Fitting an antibody to ribosomal protein uL23

On large ribosomal subunit protein uL23 from Caldivirga maquilingensis, a strand and a helix near the start of the chain lie beside a leucine-rich tail. They form a greasy patch edged with glutamates, and this is the surface our antibody Fv covers. All structures and changes in binding described here come from computer prediction, not from lab measurement.

Target: MSTQPIITRFVLTEKAIRLAEKENTLTIVVPRSVNKKVIKDYVEKAYKVKVIDVRTLITMEGEKKAYVRLSSENNAIELLTNLGLL

Starting antibody: VH: QVQLQQSGPRLVRPSQTLSLTCAISGDSVDNSNRFWSWIRQSPSRGLEWLGRTGYLGFWMNDYAVSVKSRITVNPDTSRNQFTLQLNSVTPEDTALYYCARDPRPSPSSKKGVKFYWGQGTLVTVSS VL: QSALTQPASVSGSPGQSITISCTGTSSDGGRLYQVNWYQQHPDKAPKVLLYEVSKRASGVSSRFSGSKSGNTASLTISGLQAEDQADYHCSSIIIDQGWVFGGGTKLTVL

This is the structural model for those sequences.
């Protein structure tokens, strides 16, 4: 279940990067059918991190955006850099 | 050992699509520790990164803003290669094109990481 | 014009140290997150010297070092040698632009 690819993209706007810096939070887009538990499980296994909170919303374009807060043991900016996104 | 072998036409007419292929040996295009990039160089504009593809549990693409309306970079796992398509070319797209393997950063690696570039393909866009 | 600015040329004598700067013009808080440095001799493909600001690629001499502060990254070449004469480029991710190369710096060894 958690091995299925669910992230369609990382959001890397200035606002999203500020959330990663200030609130240790990743911003991602997932399919509308994917719930918070699936998001948490996938992110934890795919990136070897601990997730303490997931919040979601549906954008005006109909996409599901997720805010994934990492445990203080992990660093969201460092993760983005290690992924080659920053 | 890793090698990147480029292929594709050296002459393309204006308004056509420039298509180049980069075949990979010694690594896999879906290796999640790599990005696969296209870069070009011309006397007038120097080095320009054009775009990349990479597998992060999903396929992602990044394109330079100057070309993003015209560019596609596609991985092909069955042939272990990645391609560049640049639509609607003009003479300003004349350049030396390189494909490259960029390793994804890793905080655990103490050894220097190896970077690989293809041999380069000079593409001329003219009538 | 590139979002990364480098001096057009620098020079130094053998044995000296020189520094090449790479400055972002983005308004994204003035930060460079990842910075790569490349060496390019005439008629050859660029060779990666440094990645992740300061990490040396495999086989690169410890005479090459890198740092950053705010929106400026620096490549320092210590113990300058004749074979260091080349073009040097930086690159970084610029928010809303993707990966960008600086305009390049021609290093002349006197």
């Amino acid at each position: 279940m958690s091995t299925q690819p669910i992230i369609t993209r990382f959001v890397l706007t200035e606002k999203a990067i500020r959330l990663a810096e200030k609130e240790n939070t990743l911003t991602i887009v997932v399919p509308r059918s994917v719930n918070k538990k699936v998001i948490k499980d996938y992110v934890e296994k795919a990136y070897k991190v601990k997730v303490i909170d997931v919040r979601t919303l549906i954008t005006m374009e109909g996409e599901k955006k997720a805010y994934v807060r990492l445990s203080s043991e992990n660093n969201a900016i460092e993760l983005l850099t290690n992924l080659g996104l920053l | 050992q890793v090698q990147l072998q480029q292929s594709g036409p050296r002459l393309v007419r204006p308004s056509q699509t420039l298509s180049l292929t980069c075949a990979i040996s010694g690594d896999s295009v879906d290796n999640s520790n790599r990005f696969w990039s296209w870069i070009r160089q011309s006397p007038s504009r120097g080095l320009e990164w054009l775009g990349r593809t990479g597998y992060l549990g999903f396929w992602m693409n990044d394109y330079a803003v100057s070309v993003k309306s015209r560019i596609t970079v596609n991985p092909d796992t069955s042939r272990n290669q990645f391609t560049l398509q640049l639509n609607s070319v003009t003479p300003e797209d004349t350049a030396l094109y390189y494909c490259a393997r960029d390793p994804r950063p890793s905080p655990s690696s103490k050894k220097g990481v190896k970077f690989y570039w293809g041999q380069g393909t000079l593409v001329t866009v003219s009538s | 014009q590139s979002a990364l600015t480098q001096p057009a040329s620098v020079s130094g004598s053998p044995g000296q140290s020189i520094t090449i700067s790479c400055t972002g013009t983005s308004s994204d808080g003035g930060r460079l997150y990842q910075v790569n440095w490349y060496q390019q001799h005439p008629d050859k493909a660029p060779k990666v010297l440094l990645y992740e600001v300061s990490k040396r690629a495999s086989g690169v001499s410890s005479r090459f070092s890198g740092s950053k502060s705010g929106n400026t990254a620096s490549l320092t070449i210590s113990g300058l040698q004749a074979e260091d004469q080349a073009d040097y480029h930086c690159s970084s991710i610029i928010i809303d632009q993707g990966w960008v190369f600086g305009g390049g710096t021609k290093l002349t060894v006197l």

HC and LC mark the antibody's heavy and light chains, and residues without either label belong to the target. Numbering is sequential along each chain rather than by an antibody scheme.

At the outset, HC loops rest on the strand around Phe10 and the tail around Leu83. LC loops cover Ile17 and the terminal Leu86, while LC Arg31 forms a salt bridge with Glu21. Each candidate is made from, and compared with, the best design so far, called the parent.

Problem: HC Ser106 has no steady contact, while LC Tyr33 hydrogen-bonds to Glu21 and rests against Ile77 and Leu86. What comes of changing HC serine 106 to glycine and LC tyrosine 33 to tryptophan?

Solution: The candidate ranks better and becomes the parent. LC Trp33 gives up the hydrogen bond but adds Ile17 to its contacts, HC Gly106 grazes Asn82, and LC Gln34 leaves Thr81. The broader ring may cover the hydrophobic patch more fully, though this pair cannot tell us which change matters.

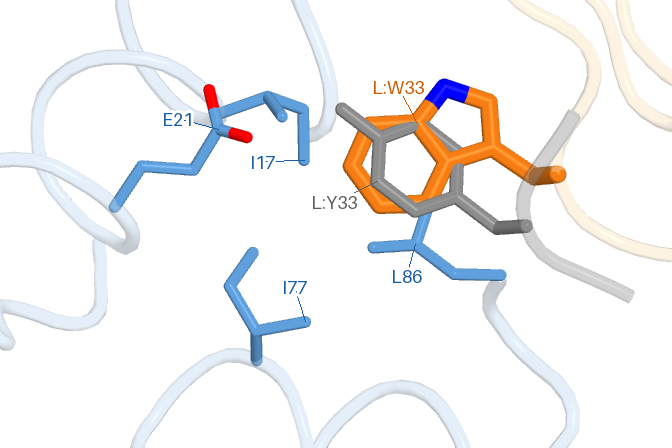
LC tyrosine 33 (gray) to tryptophan (orange), with the target's Ile17, Glu21, Ile77 and Leu86 in blue. Here and below, any dashes link polar atoms that lie close in one sampled model; some don't hold up in repeat predictions, and the text doesn't count them.

Problem: LC Trp33 now spans Ile17, Ile77 and Leu86. How does LC tryptophan 33 to leucine fare?

Solution: It ranks far worse, and the antibody cannot be placed reliably. Leucine is hydrophobic too, but probably too small to bridge these residues as a flat ring does.

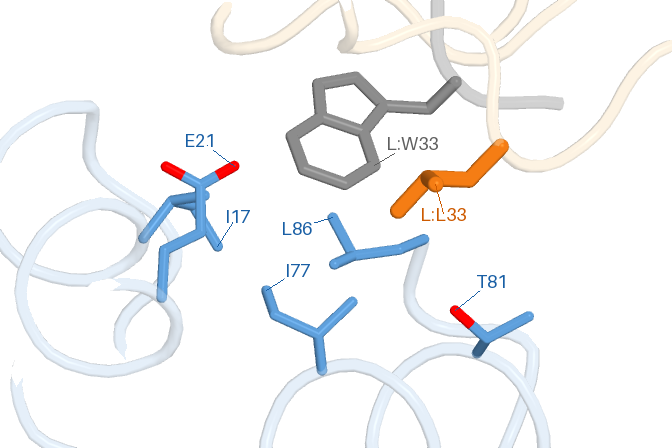
LC tryptophan 33 to leucine, beside Ile17, Ile77 and Leu86.

Problem: LC Ile93, in CDR-L3, leans on Leu86. What follows from LC isoleucine 93 to tryptophan?

Solution: This one ranks worse. The ring reaches Ile17 as well as Leu86, and LC Trp99 also meets Leu86, while LC Asp28 moves away from Glu14. These contacts do not explain the decline.

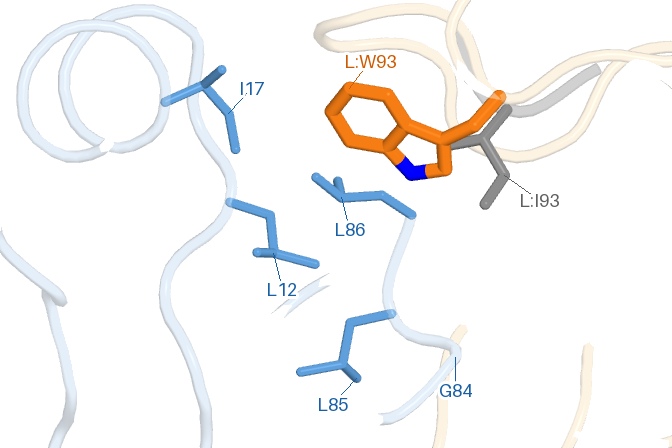
LC isoleucine 93 to tryptophan, near Leu12, Ile17 and Leu86.

Problem: HC Gly57, in CDR-H2, only brushes Pro5. What does HC glycine 57 to serine do?

Solution: The candidate ranks far worse. The antibody adopts a different pose, with HC Ser57 hydrogen-bonded to Glu21. A polar hydroxyl may be poorly suited to the loop's original seat.

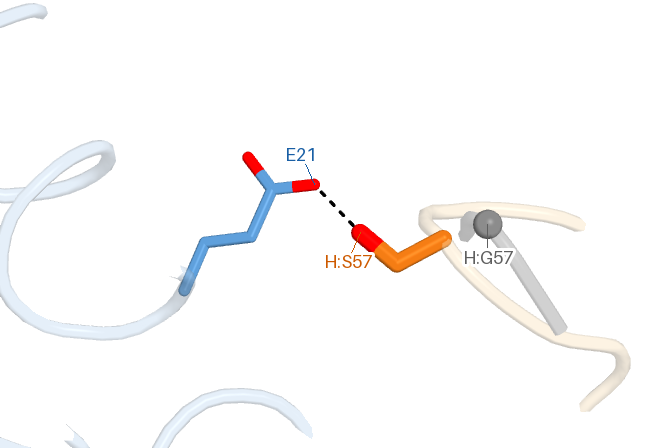
HC glycine 57 to serine with Glu21, the parent overlaid on the candidate's pose.

Problem: HC Leu56 touches Leu85, and LC Trp33 covers Ile17, Ile77 and Leu86. What if we combine HC leucine 56 to phenylalanine with LC tryptophan 33 to tyrosine?

Solution: The pair ranks far worse, leaving no trustworthy model of the complex. Crowding near Leu85, reduced cover over Ile17, or both could be responsible.

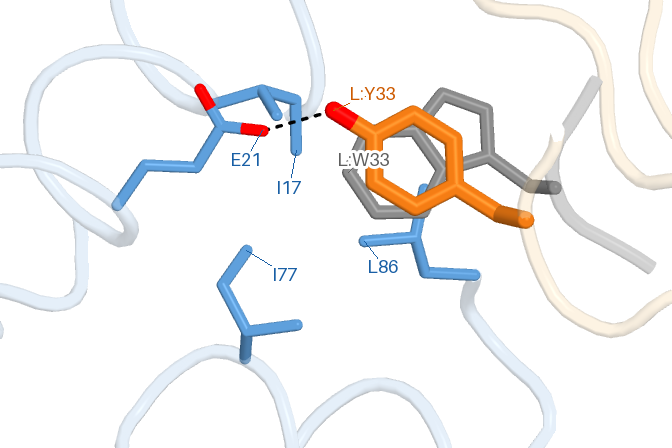
LC tryptophan 33 to tyrosine, among Ile17, Glu21, Ile77 and Leu86.

Problem: HC Phe35 lies against Leu83 and Gly84, and LC Ile93 against Leu86. How about HC phenylalanine 35 to tyrosine with LC isoleucine 93 to arginine?

Solution: It ranks about the same, so the parent stays. HC Tyr35 hydrogen-bonds to the Leu83 backbone, and LC Arg93 still touches Leu86. LC Gln34 switches its hydrogen bond from the backbone of Leu86 to that of Thr81, HC Leu56 leaves Leu85, and HC Arg104 loses its bond to Asn82. Gains and losses plausibly cancel.

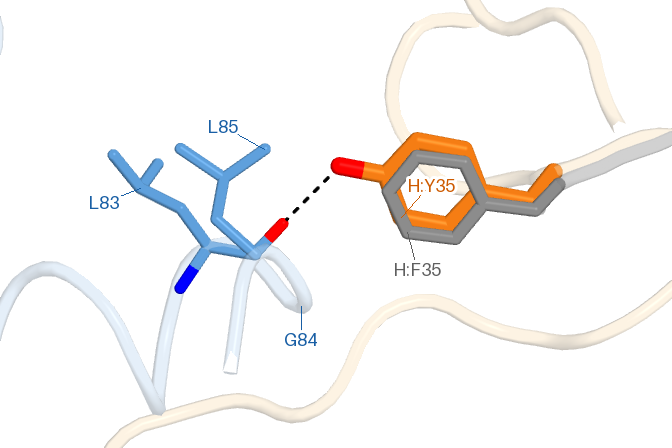
HC phenylalanine 35 to tyrosine, alongside Leu83, Gly84 and Leu85.

Problem: LC Ile95 sits on the helix at Glu14 and Ile17. Where does LC isoleucine 95 to tyrosine land?

Solution: It ranks worse. Tyrosine touches the same residues, so the cause is unclear, though a compact branched side chain may fit the helix more snugly.

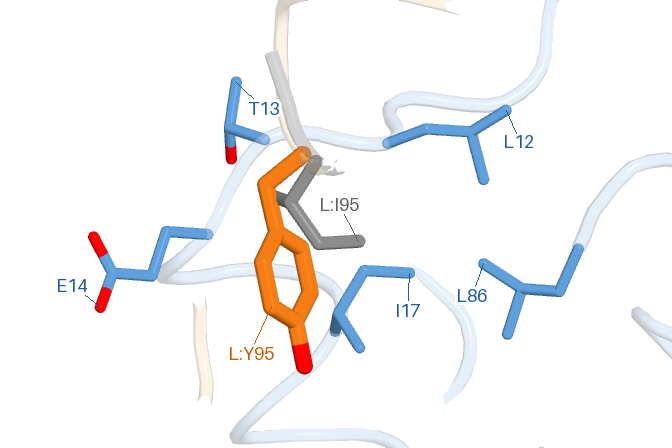
LC isoleucine 95 to tyrosine, near Thr13, Glu14 and Ile17.

Problem: HC Gly57 still has just its glancing contact with Pro5. What happens with HC glycine 57 to alanine?

Solution: The candidate ranks better and is carried forward. HC Ala57 nestles against Tyr42 and Tyr47, and its backbone hydrogen-bonds to Tyr42. The HC Leu56 backbone now bonds to Tyr47, and HC Arg104 settles against Asn82. A methyl group probably fills a small gap and steadies the loop, without serine's need for a polar partner.

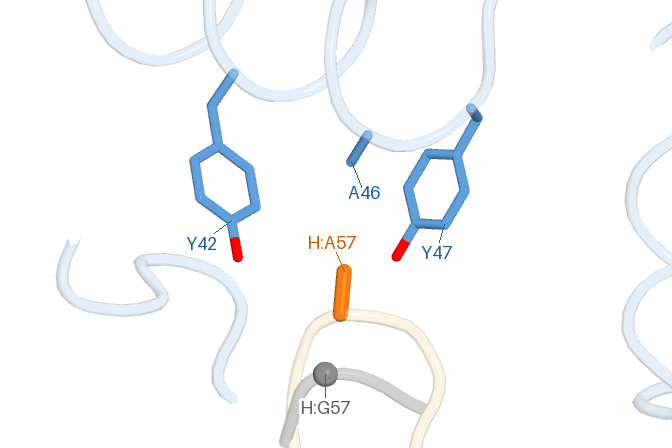
HC glycine 57 to alanine, beside Tyr42, Ala46 and Tyr47.

Problem: LC Trp33 contacts Ile17, Ile77 and Leu86, and LC Asp96 lies near the similarly charged Glu14. What results from LC tryptophan 33 to leucine plus LC aspartate 96 to arginine?

Solution: Together they rank far worse, with no dependable pose. The leucine did this alone in an earlier parent, so we learn little about the arginine.

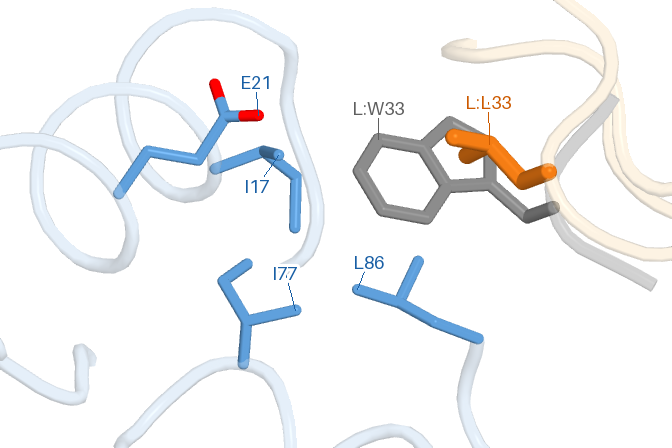
LC tryptophan 33 to leucine, overlaid on the parent's pose with Ile17, Ile77 and Leu86.

Problem: HC Phe35 meets Leu83 and Gly84, while LC Asp28 hydrogen-bonds through its backbone to Glu14, their negative charges close together. What about HC phenylalanine 35 to tyrosine with LC aspartate 28 to glycine?

Solution: This candidate ranks far worse. HC Tyr35 again bonds to the Leu83 backbone, but LC Gly28 hardly reaches Glu14 and HC Ala57 loses Tyr47. New LC contacts with Thr13 and Leu85 do not appear to compensate. Since the tyrosine was tolerated in another pairing, a loosened CDR-L1 is the likelier cause, though unproven.

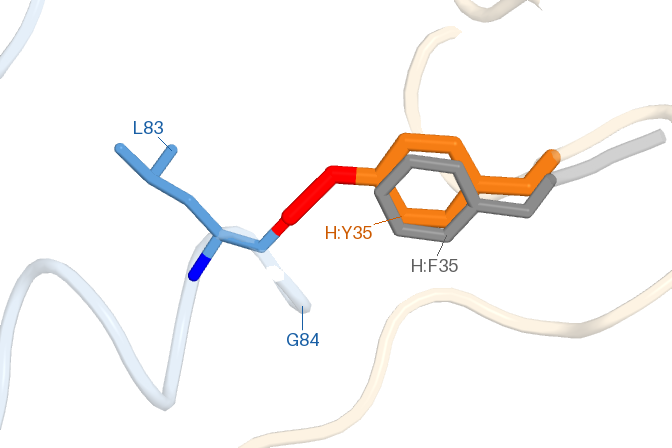
HC phenylalanine 35 to tyrosine, next to Leu83 and Gly84.

Problem: HC Ala57 sits against Tyr42 and Tyr47, and the LC Asp28 backbone bonds to Glu14. How do HC alanine 57 to valine and LC aspartate 28 to histidine perform?

Solution: They rank far worse. HC Val57 touches Ala46 instead of the tyrosines, HC Leu56 loses Tyr47 and Leu85, and LC His28 only skims Glu14. Valine's branch may push CDR-H2 out of place, but the lost bond to Glu14 could matter too.

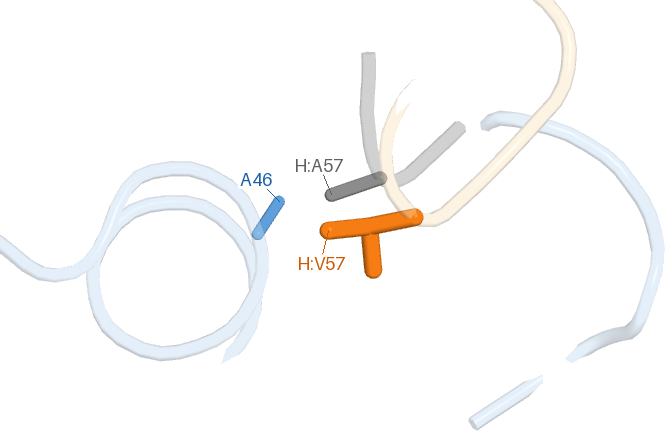
HC alanine 57 to valine with Ala46, the parent overlaid on the candidate's pose.

Problem: HC Leu56 contacts Leu83, Leu85 and, through its backbone, Tyr47, while LC Ile95 contacts Glu14 and Ile17. What is the effect of HC leucine 56 to lysine and LC isoleucine 95 to phenylalanine?

Solution: The result ranks far worse, and its placement is uncertain. A charge among leucines is likely costly, and a ring at LC position 95 has already ranked worse, so both may contribute.

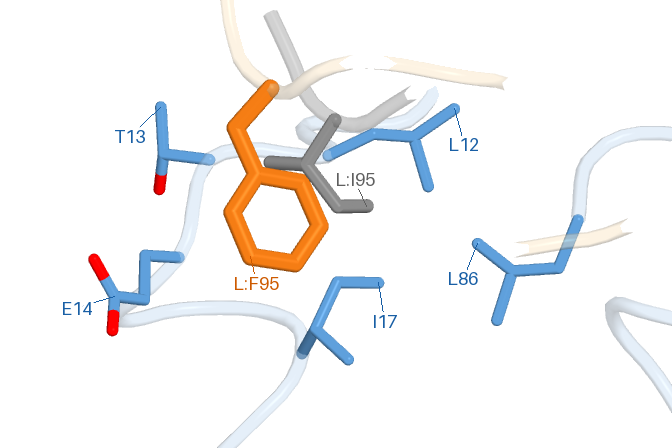
LC isoleucine 95 to phenylalanine, near Glu14, Ile17 and Leu86.

Problem: LC Asp96 holds its negative charge near that of Glu14. What does LC aspartate 96 to arginine do by itself?

Solution: It ranks far worse, and no convincing pose emerges. Simple charge pairing would suggest the opposite, so the contact offers no explanation. Perhaps aspartate helps shape CDR-L3, or arginine is too long for the space.

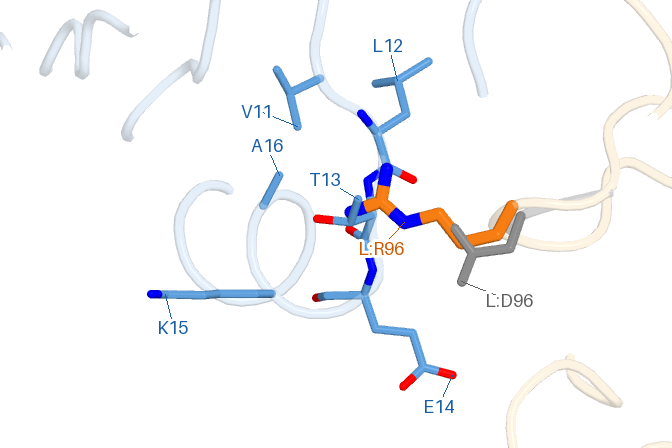
LC aspartate 96 to arginine, overlaid on the parent's pose with Thr13, Glu14 and Lys15.

Problem: LC Trp33 lies across Ile17, Ile77 and Leu86. How does LC tryptophan 33 to tyrosine compare as a single change?

Solution: Tyrosine ranks worse. It regains the hydrogen bond to Glu21 and keeps Ile77 and Leu86, but loses Ile17. This isolates a benefit of tryptophan and suggests that hydrophobic coverage is worth more here than a bond to a glutamate, which water can also supply.

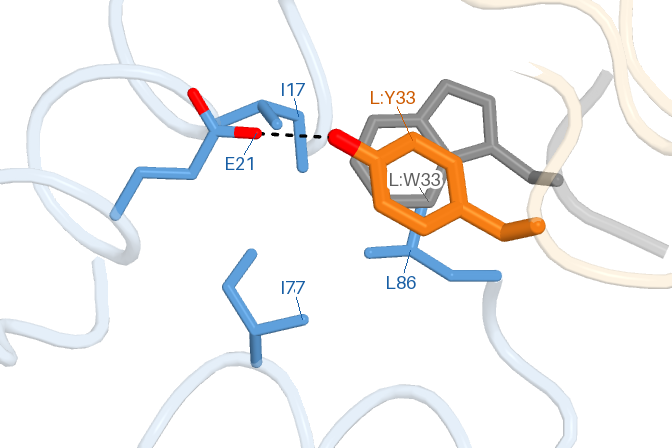
LC tryptophan 33 to tyrosine, with Ile17, Glu21, Ile77 and Leu86.

Problem: HC Arg104 runs along Asn82 and Leu83 and bonds to the Asn82 backbone, while LC Ile93 touches Leu86. What follows HC arginine 104 to isoleucine with LC isoleucine 93 to tyrosine?

Solution: The combination ranks far worse. LC Tyr93 keeps Leu86 and bonds to the Leu12 backbone, but HC Ile104 makes no lasting contact, HC Phe35 loses Leu83, and HC Pro105 loses Gly84. The looser HC hold on the tail probably outweighs the LC's added contacts, though neither change is tested alone.

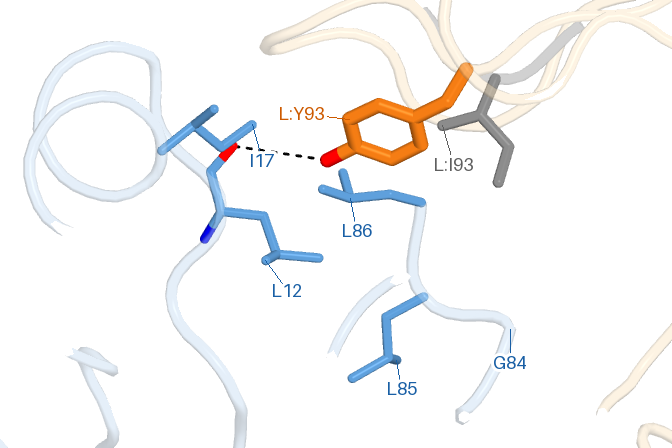
LC isoleucine 93 to tyrosine, near Leu12, Ile17 and Leu86.

Problem: HC Leu56 rests on Leu83 and Leu85, with its backbone bonded to Tyr47. What comes of HC leucine 56 to isoleucine?

Solution: It ranks better and takes over as parent. The contacts are unchanged and so give no reason. Isoleucine branches closer to the backbone, which may stiffen the loop or refine the fit.

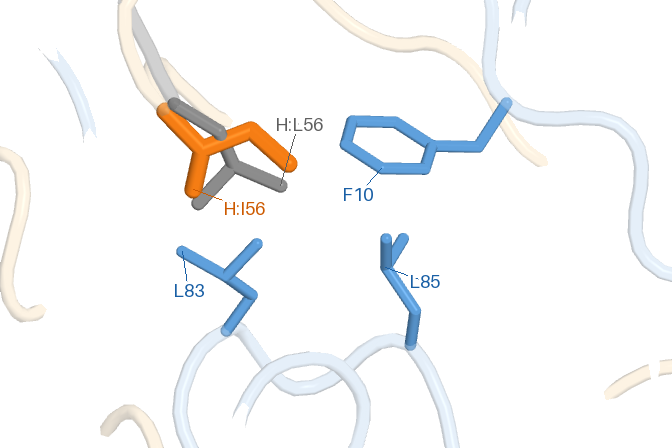
HC leucine 56 to isoleucine, beside Phe10, Leu83 and Leu85.

Problem: HC Phe58 lies over Pro5 and the stretch from Ile7 to Phe10, while LC Ser27 grazes Glu14. How do HC phenylalanine 58 to tyrosine and LC serine 27 to arginine fare?

Solution: The candidate ranks worse. Both positions keep their contacts, which leaves the cause open. Partly burying the new hydroxyl is one possible cost.

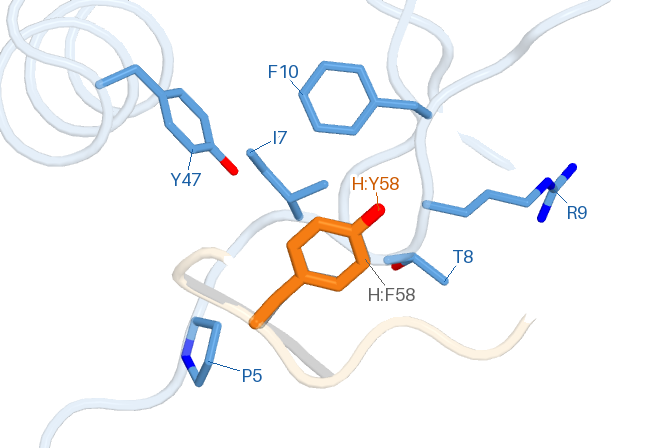
HC phenylalanine 58 to tyrosine, with Pro5, Ile7, Thr8, Arg9 and Phe10.

Problem: HC Ala57 touches Tyr47 and bonds through its backbone to Tyr42, and LC Trp33 covers Ile17, Ile77 and Leu86. What about HC alanine 57 to glutamate with LC tryptophan 33 to leucine?

Solution: This ranks far worse, without a reliable pose. Every candidate with that leucine has done the same, so any harm from glutamate, though plausible in a small nonpolar space, cannot be separated out.

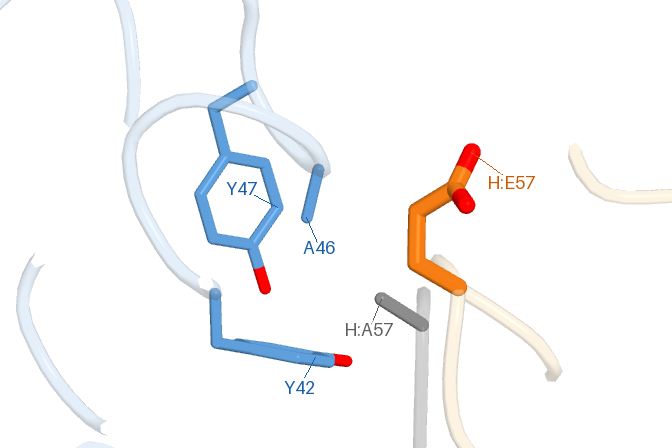
HC alanine 57 to glutamate, near Tyr42, Ala46 and Tyr47.

The best design overall carries HC leucine 56 to isoleucine, HC glycine 57 to alanine, HC serine 106 to glycine and LC tyrosine 33 to tryptophan. It ranks far better than the start, and its interface is predicted with confidence.

Final antibody: VH: QVQLQQSGPRLVRPSQTLSLTCAISGDSVDNSNRFWSWIRQSPSRGLEWLGRTGYIAFWMNDYAVSVKSRITVNPDTSRNQFTLQLNSVTPEDTALYYCARDPRPGPSSKKGVKFYWGQGTLVTVSS VL: QSALTQPASVSGSPGQSITISCTGTSSDGGRLWQVNWYQQHPDKAPKVLLYEVSKRASGVSSRFSGSKSGNTASLTISGLQAEDQADYHCSSIIIDQGWVFGGGTKLTVL

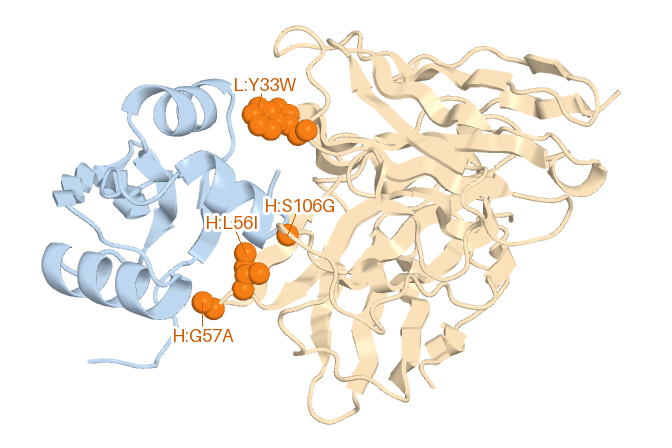
The final complex, with the target pale blue, the antibody pale orange and the changed side chains as orange spheres.

For this target, the predictions favor closely fitted hydrophobic side chains supported by hydrogen bonds involving the backbone. On the LC, that means a broad tryptophan at position 33 across Ile17, Ile77 and Leu86, with compact isoleucines at 93 and 95. On the HC, it means isoleucine at 56 against Leu83 and Leu85, and a small nonpolar alanine at 57 beside Tyr42 and Tyr47.

The modelled interface also rests on HC Phe58 over the strand, HC Phe35 and HC Arg104 at the tail, and LC Asp28 at Glu14, although these were changed only in pairs. The bond from HC Arg52 to the Gly84 backbone and the salt bridge from LC Arg31 to Glu21 remain in the final design but were never tested, and HC Gly106 has no separately established benefit.

The predictions argue against a smaller side chain at LC 33, bulky rings at LC 93 or 95, and serine at HC 57. Less certainly, they disfavor larger residues at HC 57 and a charge or ring at HC 56. They also favor keeping LC Asp96 over arginine, however inviting the nearby Glu14 makes that swap look.